# An antibody Fv against a Methanoplanus pathogenicity locus protein

The target was the pathogenicity locus protein of Methanoplanus sp. FWC-SCC4, or possibly one domain of it: MELTDIPGVGRTIAADLREAGYSSVSDLKGEVPEDIFFKINYLHRGNVHRSFLYVLRSAVYYADNIESRCLDPELLQWWKWMDG

The starting binder was an antibody Fv: VH: DVQLQESGPSLVKPSQTLSLTCSVTGDSDTEDQWSWIRKFPGNRLEYMGYVFDEDYTSYNPSLKSRISITRDTSKNQYYLDLNSVTTEDTATYYCANRFFFYWGQGTLVTVSA VL: DIVLTQSPATLSVTPGNSVSLSCRASQSIRDYVHWYQQKSHESPRLLIKYANYPDSGIPSRFRGRGRGTRFRLSINSVETEDFGMYFCQQIRGRHRTFGGGTKLEIK

In silico complex, binder last:
């Protein structure tokens, strides 16, 4: 599965993920979204918008659940993962 | 610059709860993650857990039944509670931010009858 | 749990010589390794982030390498201020662990 198969992950976000060492959907399974965000933010010298964290939360949810086919479509929308 | 300072009792009796406070000054970013780490006699370091925001904590599995890490953003303080302590919990306790750029100076807590 | 094994436990060196400290993970952690220095009576100091990125202000004689399960910290031309404990830490996933440390001491 390609990173761009994940809802909300386009070519730019996929490139950021590859730079951080995440090349496939399976690479995201069991990961901590905040840790990925901080690594990418470090690599970009603090120039990463917070909405990227919300996309990462949704992307890890997708990666954790895609093989079991137990996906909630509402949780594929990154704004459902905003703080709170 | 960010400064972190641990505070709390230096002596706790077995079976009691160890409660420590980390006070953060000089930093403006409330989005950071705040961690607790301890160093045992013999120089072994153990990561205890972190809090990112009020909805997001992560704990060392070996401590998960006994540990709580919380925050009060209005005071810029972060708290460690470790329940049911034993003498094996004697250690120097540190708070640190998630990137581990900033560490407190550490506070020694002895668990003794 | 991911276990980090640091070797050697103690390394004696004459200032001016170079050393390499080893950290081995029980399973792949990609490049999610930090290295710390801790001198007596001080808090740990971050040296290297993500296996090979020096923290701000770290002397160029400190270099990190590795990925997967094998990581090294190199110190070129050890200076007297470099003696102390060195720890690796894995930061992959929610559970994090430290290695047991290497003591760098004067020969």
């Amino acid at each position: 599965m390609e990173l761009t198969d994940i809802p909300g992950v386009g070519r730019t976000i996929a490139a950021d993920l590859r730079e951080a060492g995440y090349s496939s959907v399976s690479d995201l399974k069991g990961e901590v979204p905040e840790d990925i965000f901080f690594k990418i933010n470090y690599l970009h010298r603090g120039n990463v918008h917070r909405s990227f964290l919300y996309v990462l939360r949704s992307a890890v949810y997708y990666a954790d659940n895609i093989e079991s086919r137990c996906l909630d479509p509402e949780l594929l929308q990154w704004w459902k993962w905003m703080d709170g | 610059d960010v400064q972190l300072q641990e505070s709390g009792p230096s002596l706790v009796k077995p079976s009691q709860t160890l409660s420590l406070t980390c006070s953060v000054t000089g930093d403006s970013d409330t989005e950071d993650q705040w961690s607790w780490i301890r160093k045992f006699p013999g120089n072994r370091l153990e990561y205890m857990g972190y809090v990112f925001d009020e909805d997001y904590t992560s704990y060392n599995p070996s401590l998960k039944s006994r540990i709580s890490i919380t925050r009060d953003t209005s005071k810029n303080q972060y708290y460690l509670d470790l329940n049911s302590v034993t003498t094996e919990d004697t250690a120097t306790y540190y708070c640190a931010n998630r990137f581990f750029f900033y560490w407190g100076q550490g506070t020694l807590v002895t668990v003794s009858a | 749990d991911i276990v980090l094994t640091q070797s050697p436990a103690t390394l004696s060196v004459t200032p001016g010589n170079s050393v390499s400290l080893s950290c081995r993970a029980s399973q792949s952690i990609r490049d999610y390794v930090h290295w710390y220095q801790q001198k007596s009576h001080e808090s740990p100091r971050l040296l290297i982030k993500y296996a090979n990125y020096p923290d701000s202000g770290i002397p160029s004689r400190f270099r990190g390498r590795g990925r997967g399960t094998r990581f090294r910290l190199s110190i070129n031309s050890v200076e007297t201020e470099d003696f102390g404990m060195y720890f690796c830490q894995q930061i992959r996933g929610r559970h994090r662990t430290f290695g047991g440390g290497t003591k760098l001491e004067i020969k």

The site was mostly helical. Target Phe38 and Tyr42 offered aromatic surfaces, flanked by acidic Glu31, Glu34 and Asp35 and basic Lys39 and Arg50, with Tyr22 in a loop. VH covered Phe38, Glu34 and Arg50, while VL reached Tyr22, Glu31, Lys39 and Tyr42. Both chains met Asp35.

None of these antibodies was made or assayed, so every structure and outcome here was computed. Each mutant was compared with the baseline, the best design up to that point. Numbering runs sequentially along each chain, and binder residues carry a VH or VL label.

## The loops around target Asp35 and Lys39

The modeled complex suggested that VL Gly93Ala loosened binding sharply. The glycine, in CDR-L3, had only grazed target Val32 and Asp35, yet with alanine no reliable pose emerged. The loop may have needed a backbone shape that glycine adopts more easily than other residues.

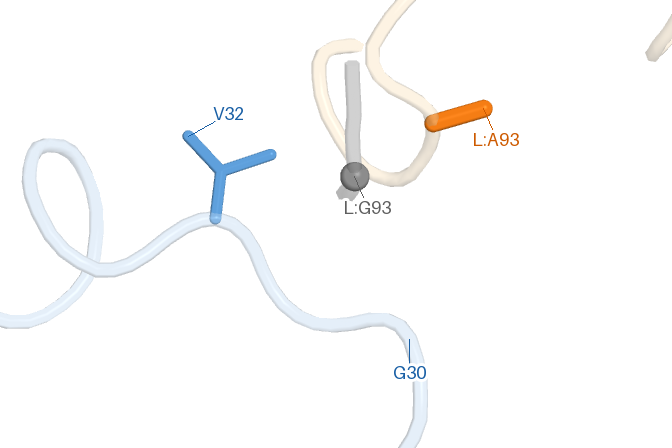
VL Gly93Ala near target Gly30 and Val32, with the old side chain in gray, the new one in orange and target residues in blue. These views use one predicted model apiece and draw its polar contacts as dashes; only those that persist from model to model count as bonds in the text.

For VH Tyr50Arg with VL Pro54Arg, the predicted effect on affinity was detrimental. The tyrosine had made no lasting target contact, and the proline had just brushed target Tyr42. The mutant could not be placed with confidence, a result those sparse contacts did not explain.

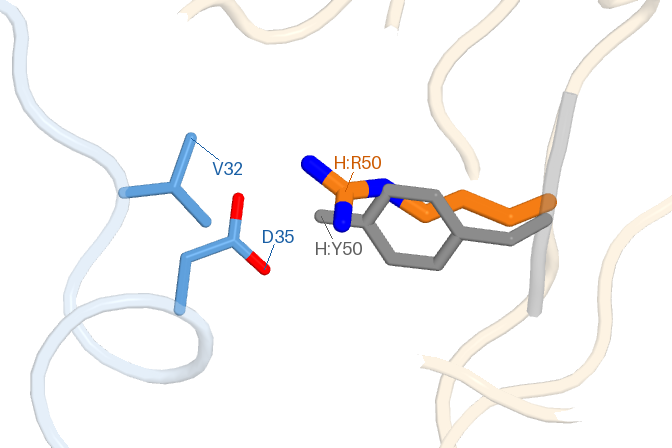
VH Tyr50Arg, laid onto the baseline pose, with target Val32 and Asp35.

VL Tyr32Asp with VL Arg96Lys was computed to leave binding about level, and the baseline stayed. The tyrosine had hydrogen-bonded to target Tyr22 and rested against Tyr22 and Lys39; aspartate formed a salt bridge with Lys39 instead. VL Lys96 preserved the bridge to target Asp35. Elsewhere, VH Phe101 gained packing on target Phe38 while VH Glu31 lost Arg50, so gains and losses may have canceled.

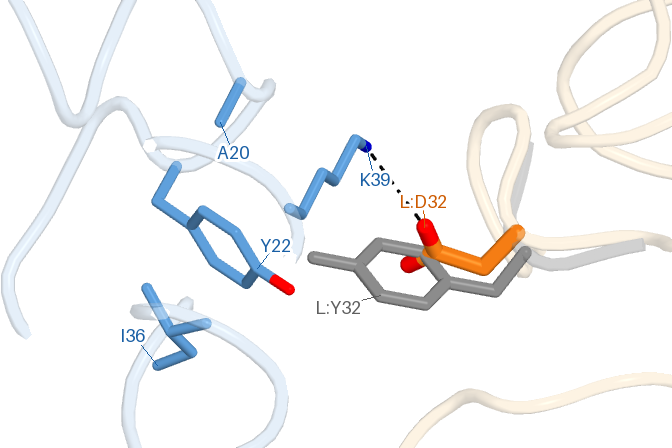
VL Tyr32Asp with target Ala20, Tyr22, Ile36 and Lys39.

Modeling suggested that VH Tyr56Arg with VL Tyr50Lys greatly weakened binding. VH Tyr56 had lacked a steady partner, but VL Tyr50, in CDR-L2, had lain against target Lys39 and Tyr42. No dependable pose remained. Trading that ring for a positive charge beside Lys39 was a plausible cause, though neither mutation was tried alone.

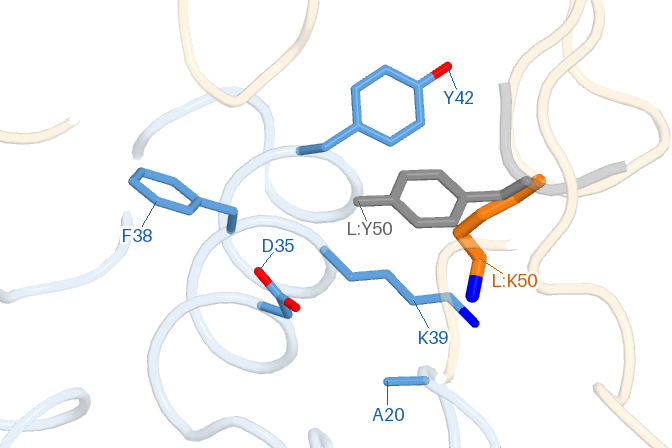
VL Tyr50Lys, overlaid on the baseline pose, with target Ala20, Asp35, Phe38, Lys39 and Tyr42.

The expected effect of VL Gly93Tyr on affinity was strongly detrimental. As with alanine, the glycine's light touch on target Val32 and Asp35 gave way to an uncertain pose. Similar results from a methyl group and a large ring pointed to the loss of glycine itself.

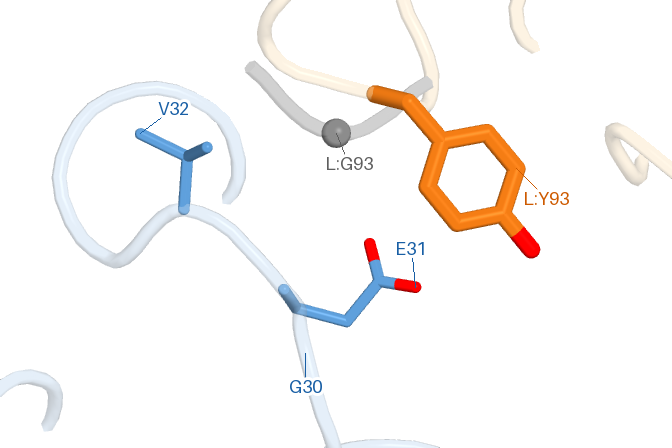
VL Gly93Tyr, superimposed on the baseline pose, with target Gly30, Glu31 and Val32.

## CDR-H3 and target Phe38

VH Arg98Ile with VH Phe99Asn came out positive for predicted binding and became the new baseline. Both original residues had packed against target Phe38, and the arginine had also bridged to Asp35. Isoleucine made no steady contact, and asparagine only skimmed Phe38 and Tyr42.

The new contacts appeared in CDR-H2, where VH Tyr50 settled against target Phe38 and VH Phe52 against Phe37 and Arg50. Trimming CDR-H3 may have let these neighboring rings seat better, although the two mutations' contributions could not be separated.

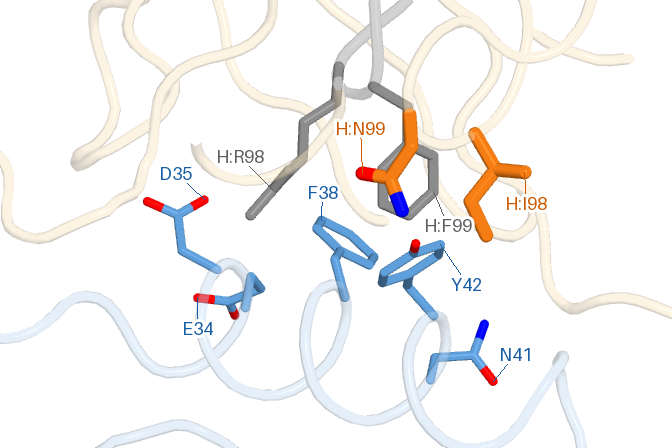
VH Arg98Ile and VH Phe99Asn with target Glu34, Asp35, Phe38, Asn41 and Tyr42.

## The VL loops and their VH neighbors

The model indicated that VH Asp29Tyr with VL Gly93Asn loosened binding considerably. Neither residue at VH 29 held the target. In this baseline, however, VL Gly93 made a backbone hydrogen bond to target Asp35, which asparagine reduced to a glancing contact. That made the VL change the likelier cause.

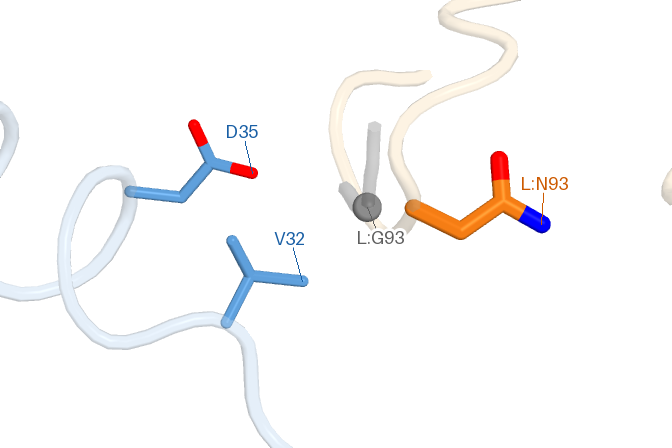
VL Gly93Asn beside target Val32 and Asp35.

For VL Arg30Tyr, the predicted effect on affinity was severely detrimental. This CDR-L1 arginine had hydrogen-bonded to the backbone of target Gly21 and packed against Tyr22. With tyrosine, the complex had no trustworthy pose. A rigid ring probably could not reproduce arginine's flexible reach and hydrogen bonding along this loop.

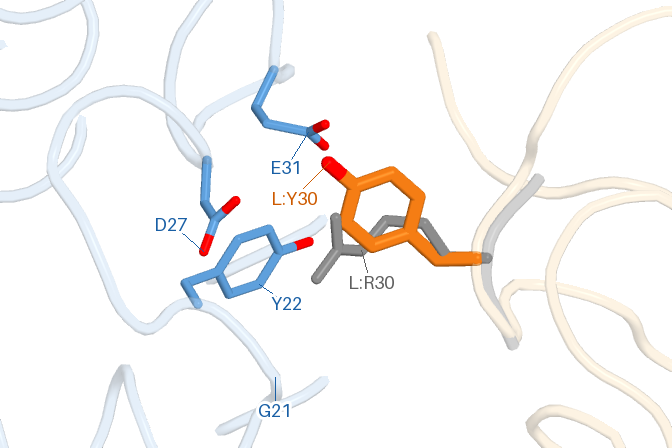
VL Arg30Tyr with target Gly21, Tyr22, Asp27 and Glu31.

VH Asn99Asp with VL Tyr50Phe was computed to be strongly negative for binding. The asparagine had sat at the fringe of target Phe38 and Tyr42, and the tyrosine against Lys39 and Tyr42; the mutant had no reliable placement. Either the new charge near aromatic rings or the missing hydroxyl could have been responsible.

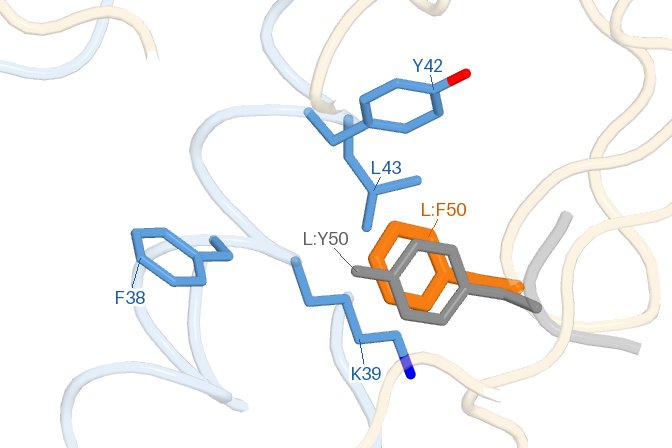
VL Tyr50Phe with target Phe38, Lys39, Tyr42 and Leu43.

The modeled complex suggested that VH Phe101Glu with VL Gly93Arg weakened binding drastically. The phenylalanine had packed against target Tyr42, and the glycine backbone had bonded to Asp35. No convincing pose survived. Arginine might seem suited to this acidic patch, but in this pairing it offered no rescue.

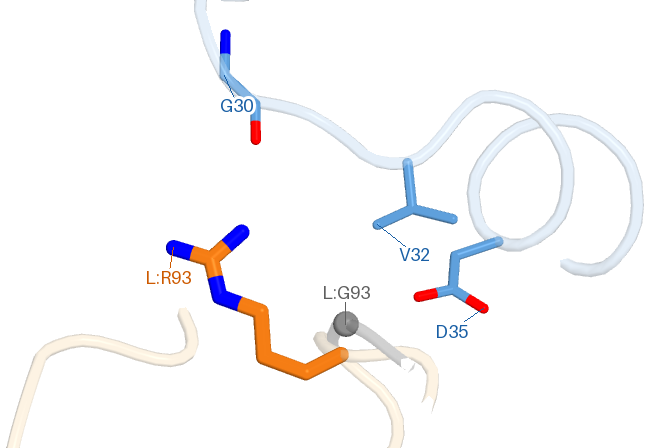
VL Gly93Arg, laid onto the baseline pose, with target Gly30, Val32 and Asp35.

The expected effect of VH Thr30Ser with VL Gly93Trp on affinity was detrimental. Serine lost the threonine's faint contact with target Gly46. Tryptophan kept the backbone bond to Asp35 and added packing on Val32, so bulk alone did not rule a residue out here. Although VH Ile98 gained target Phe38, VH Tyr50, Phe52 and Asp53 lost packing on Phe38, Phe37 and Arg50, respectively. Accommodating the ring may have shifted the Fv at the expense of CDR-H2.

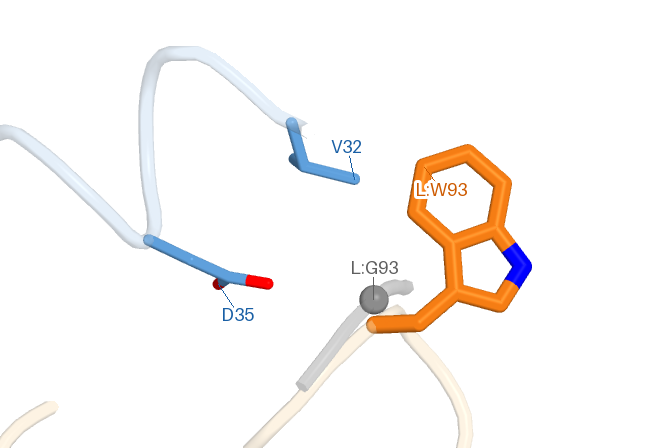
VL Gly93Trp against target Val32 and Asp35.

## The rim near target Gly46 and Tyr42

VH Thr30Gln came out flat for predicted binding and was not kept. Glutamine, like threonine, only brushed target Gly46, consistent with a tolerant position at the edge of the interface. VH Tyr50 lost its packing on target Phe38 at no evident cost.

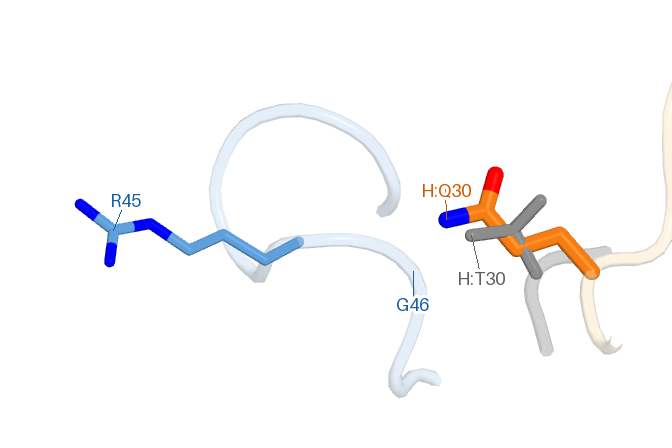
VH Thr30Gln near target Arg45 and Gly46.

Modeling suggested that VL Asp55Glu tightened binding, and this mutant became the baseline. Neither acid at this CDR-L2 position made a steady target contact. On the other chain, VH Asp55 gained a salt bridge to target Arg50, while VH Tyr56 lost a hydrogen bond to Glu34. The benefit may have been indirect, since local contacts did not account for it.

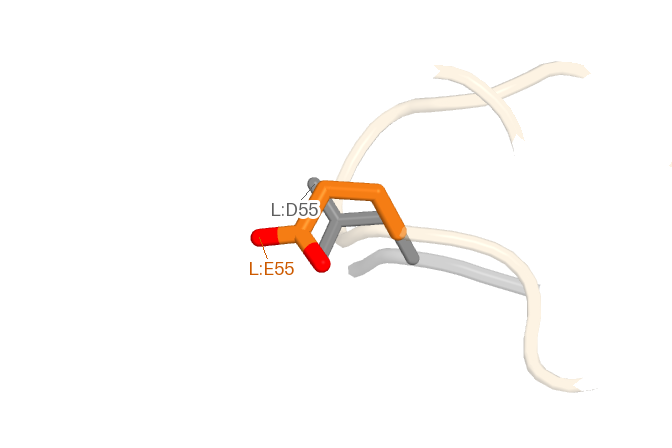
VL Asp55Glu, with no target residue close enough to be drawn.

## CDR-H2, CDR-L3 and the charged flanks

For VH Phe52Leu, the predicted effect on affinity was detrimental. Phenylalanine had packed against both target Phe38 and Arg50, whereas leucine reached only Arg50. VH Tyr56 regained its bond to target Glu34, and VH Asp55 was no longer close to the like charge of Asp83, but neither made up the difference. The broad aromatic face seemed to matter beyond simple hydrophobicity.

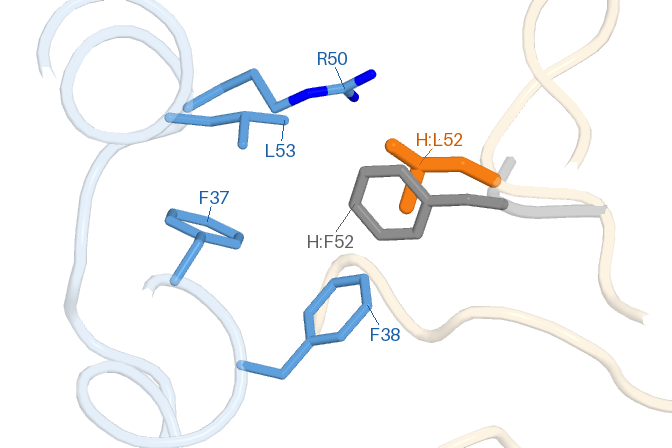
VH Phe52Leu among target Phe37, Phe38, Arg50 and Leu53.

VH Asp53Ser with VL Arg92Tyr was computed to be negative for binding. Serine exchanged a salt bridge with target Arg50 for a hydrogen bond to Asp83. Tyrosine exchanged a salt bridge with target Glu31 for a hydrogen bond and packing there. VH Asp55 also lost its bridge to Arg50, though VL Arg94 gained packing on target Val32. Neutral contacts apparently repaid only part of the lost charge pairing.

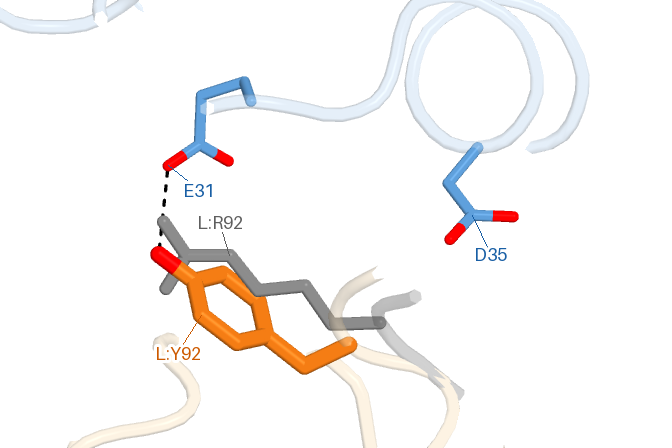
VL Arg92Tyr with target Glu31 and Asp35.

The model suggested that VH Phe101Glu with VL Gly93Arg, now on the updated baseline, loosened binding sharply. Once again there was no credible pose. This time VH Phe101 had no steady target contact to lose, while VL Gly93 still bonded to Asp35. That shifted suspicion toward the glycine, although the phenylalanine might have supported the Fv internally.

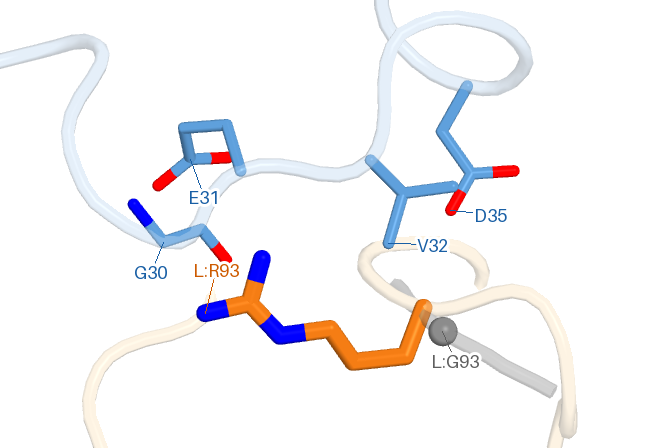
VL Gly93Arg, overlaid on the baseline pose, with target Gly30, Glu31, Val32 and Asp35.

The expected effect of VH Asp55Thr with VL Ile91Ser on affinity was beneficial, and both were carried forward. The aspartate had bridged to target Arg50 but also sat near the negative Asp83; threonine engaged neither. At VL 91, both residues only grazed target Asp35. VH Tyr56 recovered its hydrogen bond to target Glu34, while VH Asp53 came close to Asp83. Thinning the acidic cluster may have helped, but neither mutation was isolated.

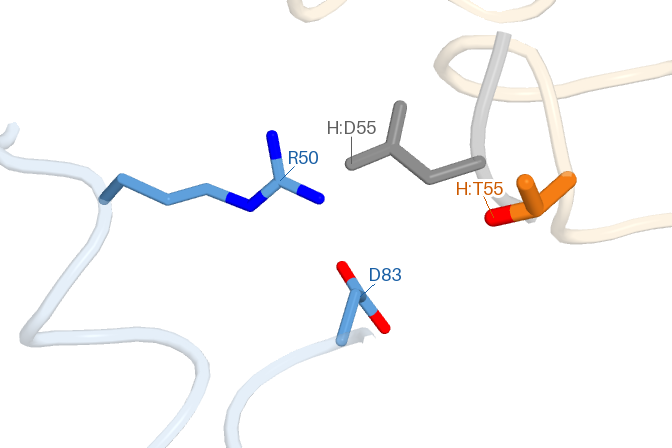
VH Asp55Thr near target Arg50 and Asp83.

VH Asp29Ser with VH Tyr50Asp came out negative for predicted binding. VH 29 lost only faint contacts with target Asn41 and Gly46. VH 50 lost its packing on Phe38, and VH Tyr56 its bond to Glu34. An acid was probably a poor substitute for a ring beside Phe38 and the already acidic Glu34 and Asp35.

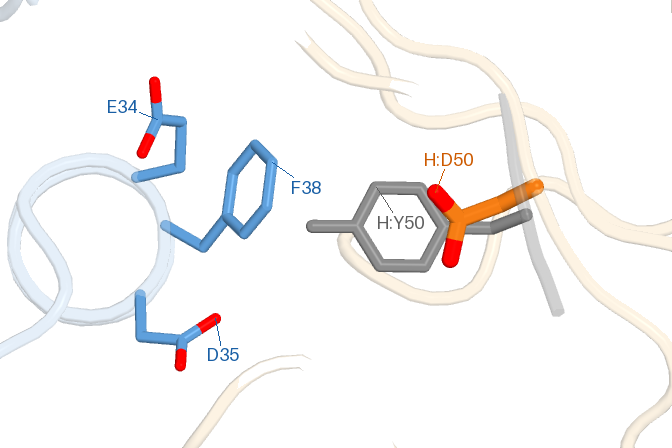
VH Tyr50Asp with target Glu34, Asp35 and Phe38.

## What this target wants from a binder

The best design carried VH Asp55Thr, Arg98Ile and Phe99Asn with VL Asp55Glu and Ile91Ser. It had a confidently modeled interface, in which VL Glu55 now hydrogen-bonded to target Tyr42, and was predicted to bind far better than the start.

Its sequences were: VH: DVQLQESGPSLVKPSQTLSLTCSVTGDSDTEDQWSWIRKFPGNRLEYMGYVFDETYTSYNPSLKSRISITRDTSKNQYYLDLNSVTTEDTATYYCANINFFYWGQGTLVTVSA VL: DIVLTQSPATLSVTPGNSVSLSCRASQSIRDYVHWYQQKSHESPRLLIKYANYPESGIPSRFRGRGRGTRFRLSINSVETEDFGMYFCQQSRGRHRTFGGGTKLEIK

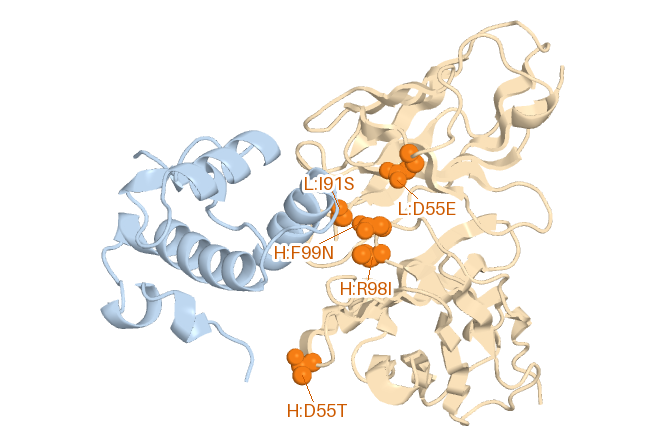
The whole final complex, with the target in pale blue, the binder in pale orange and side chains that differ from the start as orange spheres.

The predictions favored aromatic rings over the target's helical surface. VH Phe52 covered Phe37, Phe38, Arg50 and Leu53, joined on Phe38 by VH Tyr50 and Gln33. VL Tyr50 and Tyr53 covered Tyr42, and VH Tyr56 hydrogen-bonded to Glu34. Smaller residues at VH 98 and 99 were favored as a pair.

Around those rings, the models favored matched charges: VH Glu31 and Asp53 for target Arg50, VL Asp31 for Lys39, VL Arg92 for Glu31, and a basic residue at VL 96 for Asp35. VL Arg30 suited the Gly21–Tyr22 loop. Some salt bridges were dispensable, since those from VH 55 and 98 disappeared in improved designs.

The predictions argued against replacing VL Arg30 with tyrosine, stripping the CDR-H2 rings and, more tentatively, altering VL Tyr50 or crowding acids near target Asp83. Most consistently, they favored keeping glycine at VL 93, where every mutant carrying a side chain fared worse.